The target is ThiS from Actinomycetes, a small sulfur carrier protein of thiamine biosynthesis. The site is a patch of strands, largely nonpolar, bordered by loops that carry both acidic and basic side chains.

Target sequence: MKVIINGEPRELPGGTSVADAVAAVTGGAPGAASGVAAALNDEVVRRSAWAGTPLKDADRLEVLTAVQGG

The binder is a nanobody (VHH), starting from this sequence: EVQLVESGGGLVQPGRSLTLSCAASGFLSIFNFVGWYRQAPGKQRELVAAIEGGVALYADSVKGRFTISRDNAKNSIYLQMNSLRPEDTALYYCAAYSEATGRSYWGQGTQVTVSS

Predicted complex (target, then binder):
């Protein structure tokens, strides 16, 4: 399926969740999700719902992270 | 009922700074998420800055240039925009989400135009 993550098109396997996409973008483990927010099609997705929220073709996901000194 | 009203938009030259404000008519403290979206002409709306759980979060395109803050005593959310570029030209929307109501709240938007 094709989705847009942070404005960039990506092809992902069917069944990919918001949690999977966030982990891929941040390069971190799902448990290190403090300092990360996700919005799917302009709606906030709570962290507790990331794993249970599948991505669909043409979805737009915005992943925001903190400004870190490294 | 909570209403959000943005202000502070305008026409500015590249490299300059602008501060957007968003006034909430209700208690800002009930929102566990506050943020700024923008929509450029011909593009989809994008989330550029947010505060969630007391942590300021940003899209990569604005990191180091934009700073979001909130002042619960003034029921206000701010976006400081530095080193503005023509690609920052957009209608900027303030948004908030409350788990208590399950609702997102949106302002009408304030226009920022960065052009020489």
């Amino acid at each position: 399926m094709k989705v847009i993550i942070n404005g960039e098109p990506r092809e992902l396997p069917g069944g990919t969740s918001v949690a999977d996409a966030v982990a891929a973008v941040t390069g971190g483990a799902p448990g290190a999700a403090s300092g990360v927010a996700a919005a799917l099609n302009d709606e906030v997705v709570r962290r507790s719902a990331w794993a249970g929220t599948p991505l669909k073709d043409a979805d737009r996901l915005e992943v925001l992270t903190a400004v870190q000194g490294g | 009922e909570v209403q959000l009203v943005e202000s502070g938009g305008g026409l500015v030259q590249p490299g300059r700074s602008l501060t957007l404000s968003c006034a909430a008519s209700g208690f800002l403290s009930i929102f566990n998420f506050v943020g700024w979206y923008r929509q450029a002409p011909g593009k989809q709306r994008e989330l550029v800055a947010a505060i969630e759980g007391g942590v300021a979060l940003y899209a990569d395109s604005v990191k180091g240039r934009f700073t979001i803050s909130r002042d619960n005593a003034k029921n206000s959310i701010y976006l400081q925009m530095n080193s503005l570029r023509p690609e920052d030209t957009a209608l900027y929307y303030c948004a908030a989400y409350s788990e208590a109501t399950g609702r997102s709240y949106w302002g009408q938007g304030t226009q920022v135009t960065v052009s020489s």

Residues are numbered sequentially along each chain, not by an antibody scheme. All structures and outcomes are computed rather than measured, with changes in binding reflecting how a structure prediction model scores each variant's interface.

In the starting model, Leu57 of the binder's CDR2 lies across target Gly35, Val36, Ala37, Leu64, Thr65 and Ala66, while its neighbour Tyr58 pairs backbone to backbone with target Thr65. Framework residues Tyr37, Arg45 and Trp106 gather around target Asp42, and binder Phe33 and Tyr97 rest against target Val44. Each trial is built on, and compared with, the best design so far, called the reference.

Trial 1 introduces p.Val55Leu/p.Glu99Asp, and predicted affinity is higher. In CDR2, Val55 only grazes target Gly35 and Ala66, whereas the longer leucine settles against both. In CDR3, Glu99 lies against target Arg46, and the shorter aspartate forms a salt bridge with it. Binder Glu52 also gains a salt bridge to that arginine, and binder Tyr97 comes into contact with it. The trial cannot apportion credit between the mutations, and both enter the reference.

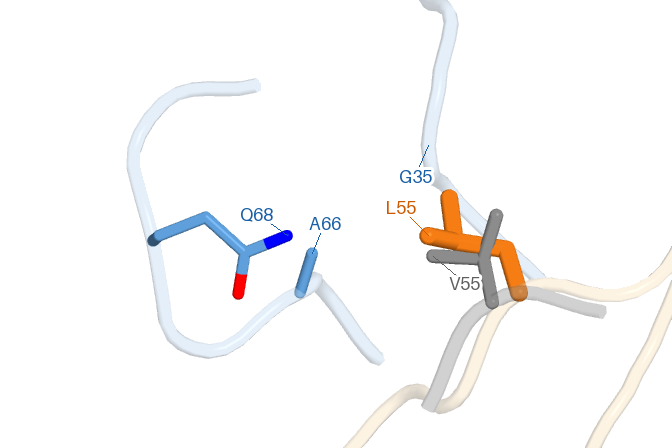
Close-up of p.Val55Leu, with the old side chain in gray, the new one in orange, and target Gly35, Ala66 and Gln68 in blue. The close-ups each come from a single predicted structure, whose polar contacts are dashed; the text counts only contacts that most of the models share.

With p.Ser104Gln in trial 2, the modelled interaction gets stronger. This CDR3 serine hydrogen-bonds to target Glu43, while glutamine instead bonds to the backbone of target Asp42 and Val44. Its extra reach probably lets the amide hold the loop's main chain, a less mobile partner than a side chain. The mutation is carried forward.

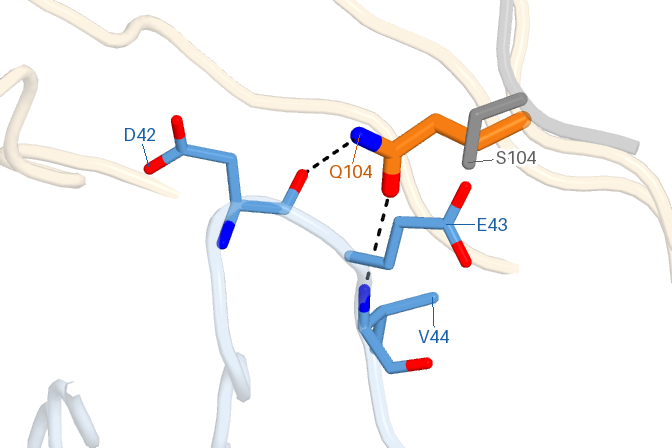
The p.Ser104Gln mutation beside target Asp42, Glu43 and Val44.

Trial 3, p.Tyr97Thr, scores below the reference. The CDR3 tyrosine spans target Val44 and Arg46, but threonine reaches only Val44. Binder Asn32 and Glu52 also let go of Arg46, and binder Lys63 loses target Val67. The ring may help hold the arginine where other binder residues can meet it. Tyr97 stays.

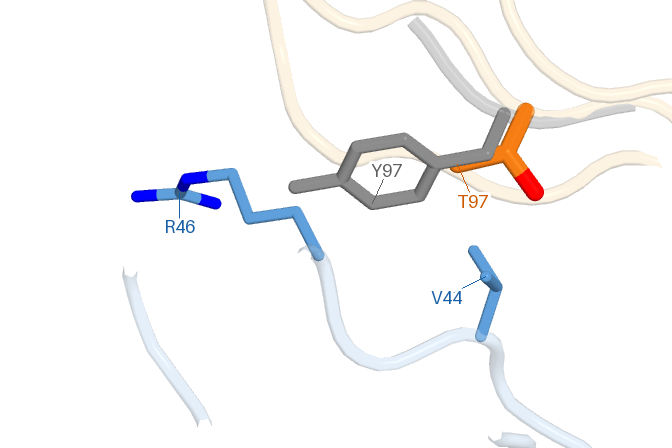
The p.Tyr97Thr mutation with target Val44 and Arg46.

In trial 4, p.Leu57Tyr reduces predicted binding. Tyrosine covers the same target residues as leucine, Gly35 to Ala37 and Leu64 to Ala66, and binder Ala56 even gains a backbone hydrogen bond with target Val67. These contacts do not explain the decline. The reference keeps leucine.

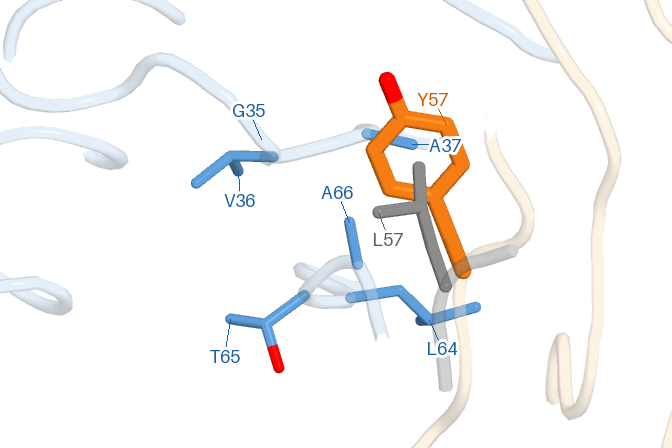
The p.Leu57Tyr mutation against target Gly35 to Ala37 and Leu64 to Ala66.

Trial 5 makes p.Phe33Trp in CDR1, and predicted binding is essentially unchanged. Either ring rests on target Val44, while the variant loses the contact between binder Asn32 and target Arg46. The larger ring finds no additional partner and is not adopted.

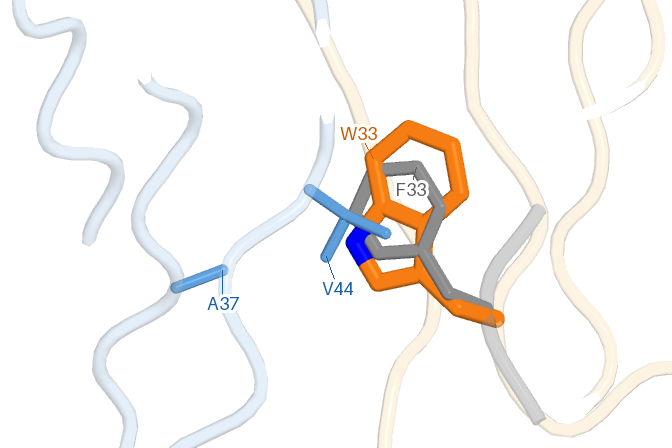
Close-up of p.Phe33Trp near target Ala37 and Val44.

The pair in trial 6, p.Leu57Phe/p.Arg103Lys, is inferior by the score. Phenylalanine keeps leucine's target partners, and the backbone bond from binder Ala56 to target Val67 reappears, but binder Lys63 no longer lies against target Thr65 and Val67. CDR3 position 103 has no lasting contact with either side chain in place. Together with the tyrosine result, this suggests that a ring at 57 is unfavorable, though the mutations are not separated here. Neither is kept.

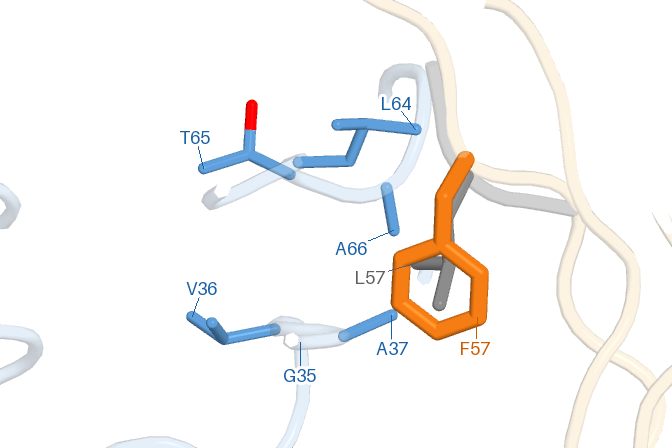
The p.Leu57Phe mutation over target Gly35 to Ala37 and Leu64 to Ala66.

Trial 7 tests p.Tyr97Arg, and predicted affinity is lower. Arginine still touches target Val44 and adds a salt bridge to target Glu43, but it gives up target Arg46, as do binder Asn32 and Glu52. The new charge pair apparently cannot make up for the disruption around Arg46, which resembles that seen with threonine. The reference stands.

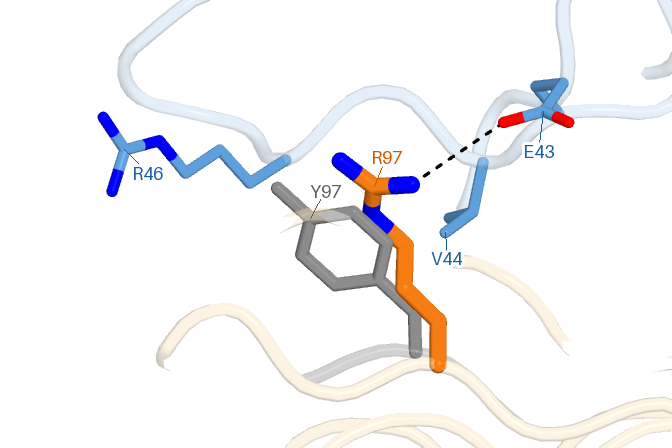
The p.Tyr97Arg mutation among target Glu43, Val44 and Arg46.

With p.Asp99Tyr/p.Gln104Asn in trial 8, the modelled interaction gets much weaker. Tyr99 touches target Arg46 and makes a backbone hydrogen bond to it, but cannot supply aspartate's salt bridge. Asn104, a methylene shorter than glutamine, loses the bonds to the target backbone and finds no stable replacement. Binder Asn32 and Glu52 also release Arg46, and binder Leu57 loses target Val36. Lost charge and lost reach may both contribute, and the pair is dropped.

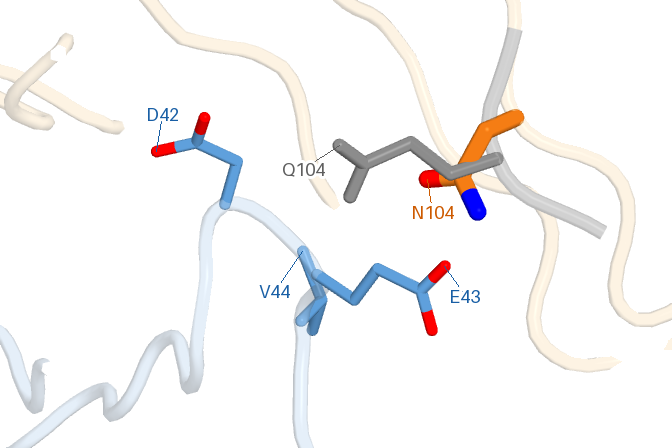
Close-up of p.Gln104Asn with target Asp42, Glu43 and Val44.

Trial 9, p.Gln104Trp, scores far below the reference. The model cannot place this binder reliably, so there are no new contacts to interpret. Plausibly, a bulky indole cannot reproduce the way glutamine's amide bonds to the backbone of target Asp42 and Val44. Gln104 remains.

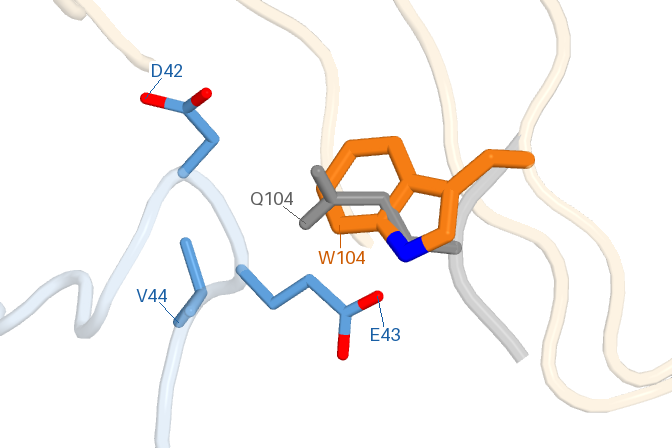
The p.Gln104Trp mutation alongside target Asp42, Glu43 and Val44.

In trial 10, p.Ala50Val lowers predicted affinity. The CDR2 alanine only brushes target Leu64, and valine makes fuller contact. Binder Phe33 picks up target Arg46, but binder Asn32 and Glu52 lose it, and binder Tyr97 comes off target Val44. The added bulk seems to improve one local contact at the expense of the surrounding arrangement, and alanine is retained.

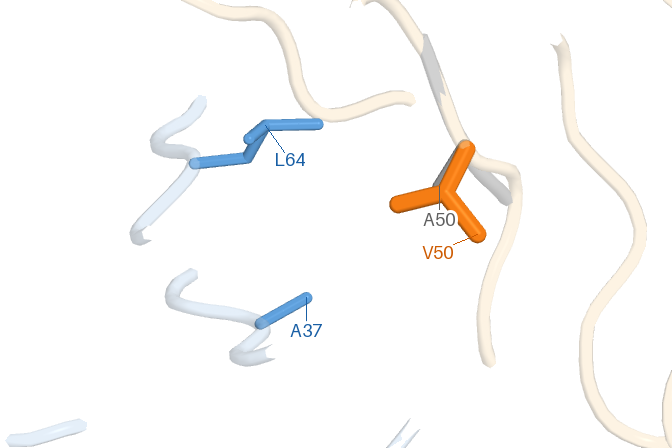
The p.Ala50Val mutation near target Ala37 and Leu64.

Trial 11 introduces p.Leu57Ile, and predicted binding is sharply reduced. Isoleucine keeps most of leucine's partners but misses target Ala37. Next door, binder Tyr58 loses both its backbone hydrogen bond with target Thr65 and its contact with target Val67, while binder Leu47 leaves target Glu62. Since the isomers have similar size and hydrophobicity, shape is the likely cause. Leucine stays.

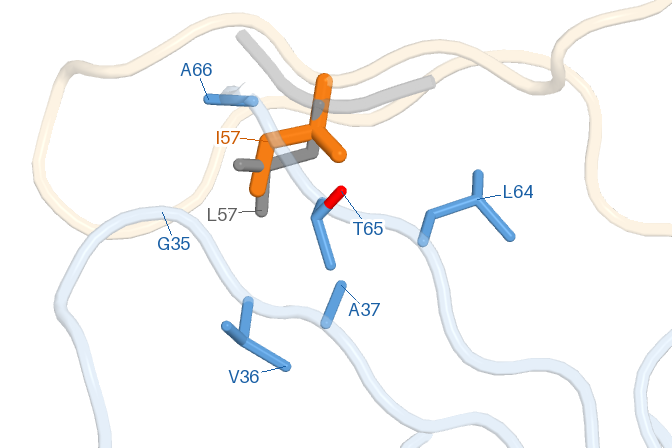
Close-up of p.Leu57Ile with target Gly35 to Ala37 and Leu64 to Ala66.

Trial 12, p.Leu57Asp/p.Tyr97Lys, is far inferior by the score and is discarded. No trustworthy bound arrangement emerges. Aspartate would put a charge on the mostly nonpolar patch that leucine covers, and lysine would replace the ring beside target Arg46 with a like charge. Either could be costly, and their shares are unknown.

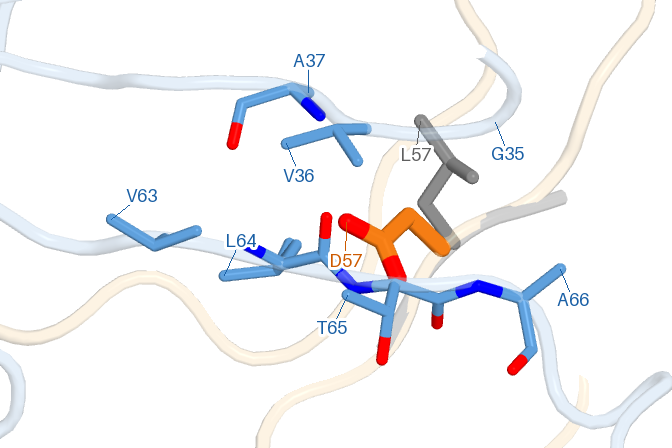
The p.Leu57Asp mutation, laid onto the reference's pose, with target Gly35 to Ala37 and Val63 to Ala66.

For p.Asn32Gly/p.Leu57Ala in trial 13, predicted affinity is about the same. Glycine in CDR1 all but gives up asparagine's contact with target Arg46, and Ala57 retains only target Val36, Leu64 and Thr65. Meanwhile binder Glu52 meets target Ala37 and binder Ala59 meets target Leu64, so nearby residues may compensate for the smaller side chains. The reference does not change.

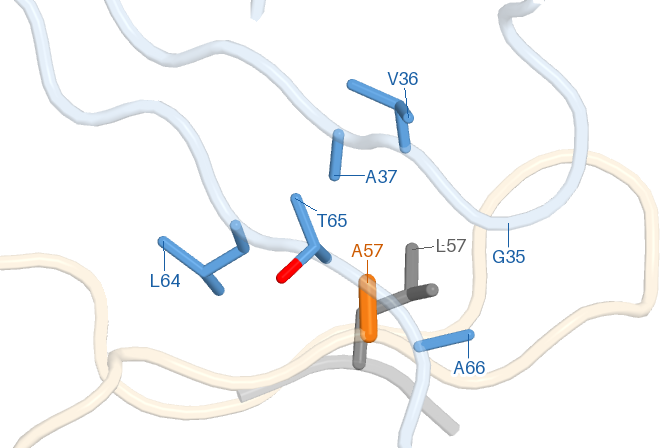
The p.Leu57Ala mutation facing target Gly35 to Ala37 and Leu64 to Ala66.

Trial 14 makes p.Gly53Asp, and predicted binding is improved. The CDR2 glycine has no persistent target contact, whereas aspartate forms a salt bridge with target Arg46, joining binder Glu52 and Asp99. A guanidinium group can donate hydrogen bonds in several directions, which probably lets it accommodate another carboxylate. Asp53 becomes part of the reference.

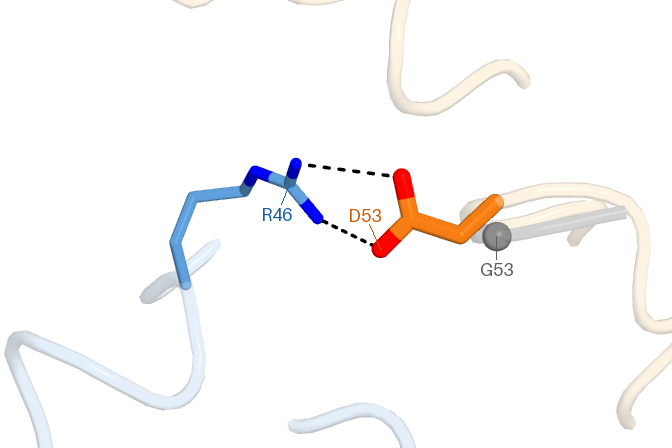
The p.Gly53Asp mutation beside target Arg46.

With p.Glu52Asp/p.Leu57Ile in trial 15, predicted affinity is much lower. In CDR2, Asp52 preserves the salt bridge to target Arg46 but not glutamate's packing against it. Ile57 misses target Ala37 and Ala66. In the framework, Leu47 loses target Glu62, and Lys63 loses its packing against target Thr65 and its bond to the backbone of target Ala66. Isoleucine alone causes a large drop in trial 11 and could account for this one, leaving the effect of Asp52 unresolved. Neither is carried forward.

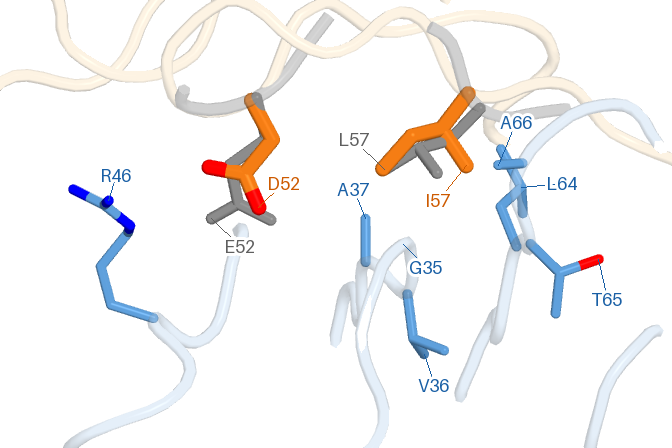
Close-up of p.Glu52Asp/p.Leu57Ile with target Arg46, Gly35 to Ala37 and Leu64 to Ala66.

In trial 16, p.Tyr97Ile makes the modelled interaction far weaker. Isoleucine holds on to target Val44 but not Arg46, which also loses its contact with binder Asn32 and its salt bridges to binder Glu52 and Asp53. As with threonine and arginine, removing the ring appears to unsettle the cluster around Arg46, and hydrophobic contact with Val44 is not enough. Tyrosine is retained.

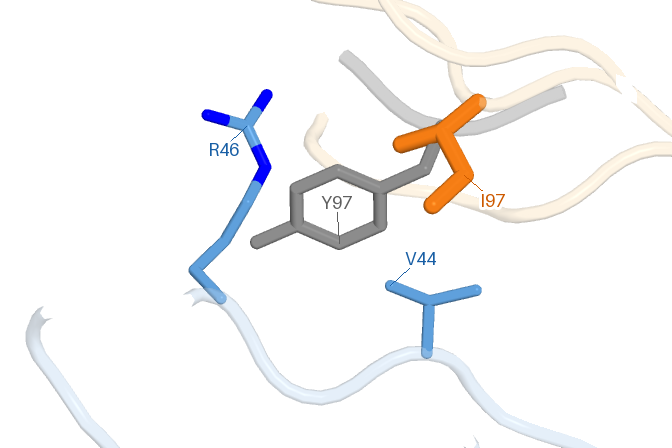
The p.Tyr97Ile mutation next to target Val44 and Arg46.

Trial 17, p.Leu57Val, scores about level with the reference and is not adopted. Of leucine's partners, valine touches only target Leu64 and Thr65, but binder Ala59 gains contact with Leu64, as it does in the alanine variant. Valine branches at the same carbon as isoleucine, so branching alone cannot explain isoleucine's penalty. Nor can the loss of target Ala37, which valine also misses.

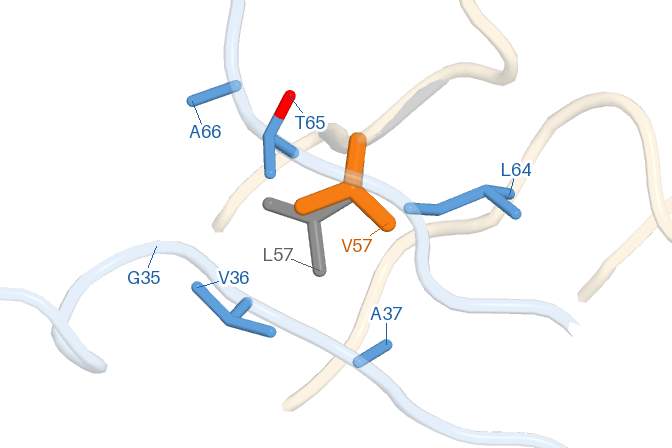
Close-up of p.Leu57Val against target Gly35 to Ala37 and Leu64 to Ala66.

Trial 18 applies p.Leu55Val, restoring the starting residue, and predicted binding is effectively unchanged. Leucine in the current reference rests on target Gly35, which valine only skims. That contact seems to matter little, hinting that Asp99 contributes more to trial 1, although the background now differs. The reference keeps Leu55.

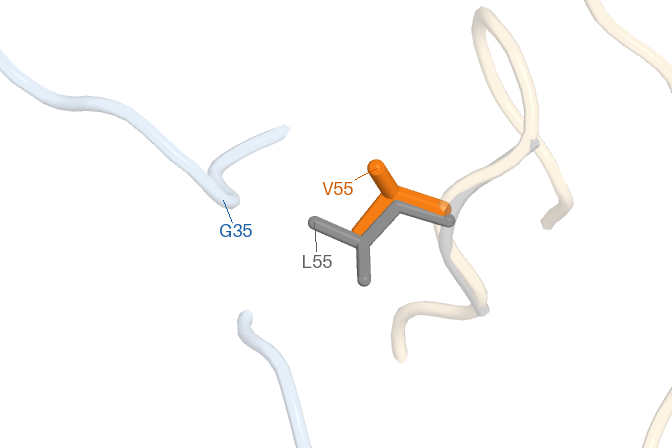
The p.Leu55Val mutation near target Gly35.

The best design overall is that of trial 14, carrying p.Gly53Asp/p.Val55Leu/p.Glu99Asp/p.Ser104Gln. It scores far above the start, and its interface is predicted with confidence.

Final sequence: EVQLVESGGGLVQPGRSLTLSCAASGFLSIFNFVGWYRQAPGKQRELVAAIEDGLALYADSVKGRFTISRDNAKNSIYLQMNSLRPEDTALYYCAAYSDATGRQYWGQGTQVTVSS

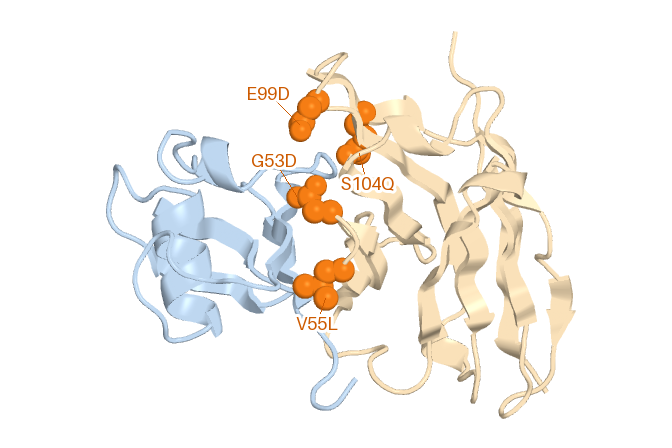
The whole final complex, with the target in pale blue, the binder in pale orange and side chains that differ from the start as orange spheres.

Against this target, the predictions favor a binder that surrounds target Arg46 with carboxylates, here Glu52, Asp53 and Asp99, supported by a tyrosine at binder position 97 that spans target Val44 and Arg46. They also favor glutamine at binder position 104, long enough to hydrogen-bond to the backbone of target Asp42 and Val44. The best model retains the framework contacts around target Asp42 and the backbone pairing of binder Tyr58 with target Thr65, though no trial mutates those residues.

On the nonpolar strand patch, leucine suits binder position 57, with valine tolerated and alanine tolerated in the one pairing tested. Tryptophan over phenylalanine at 33, or leucine over valine at 55, makes little predicted difference. The predictions argue against isoleucine, aromatic rings and probably an acid at 57, valine at 50, tryptophan at 104, and trading the ring at 97 for a small, aliphatic or basic side chain. An added local contact tends not to pay when it costs the network around target Arg46.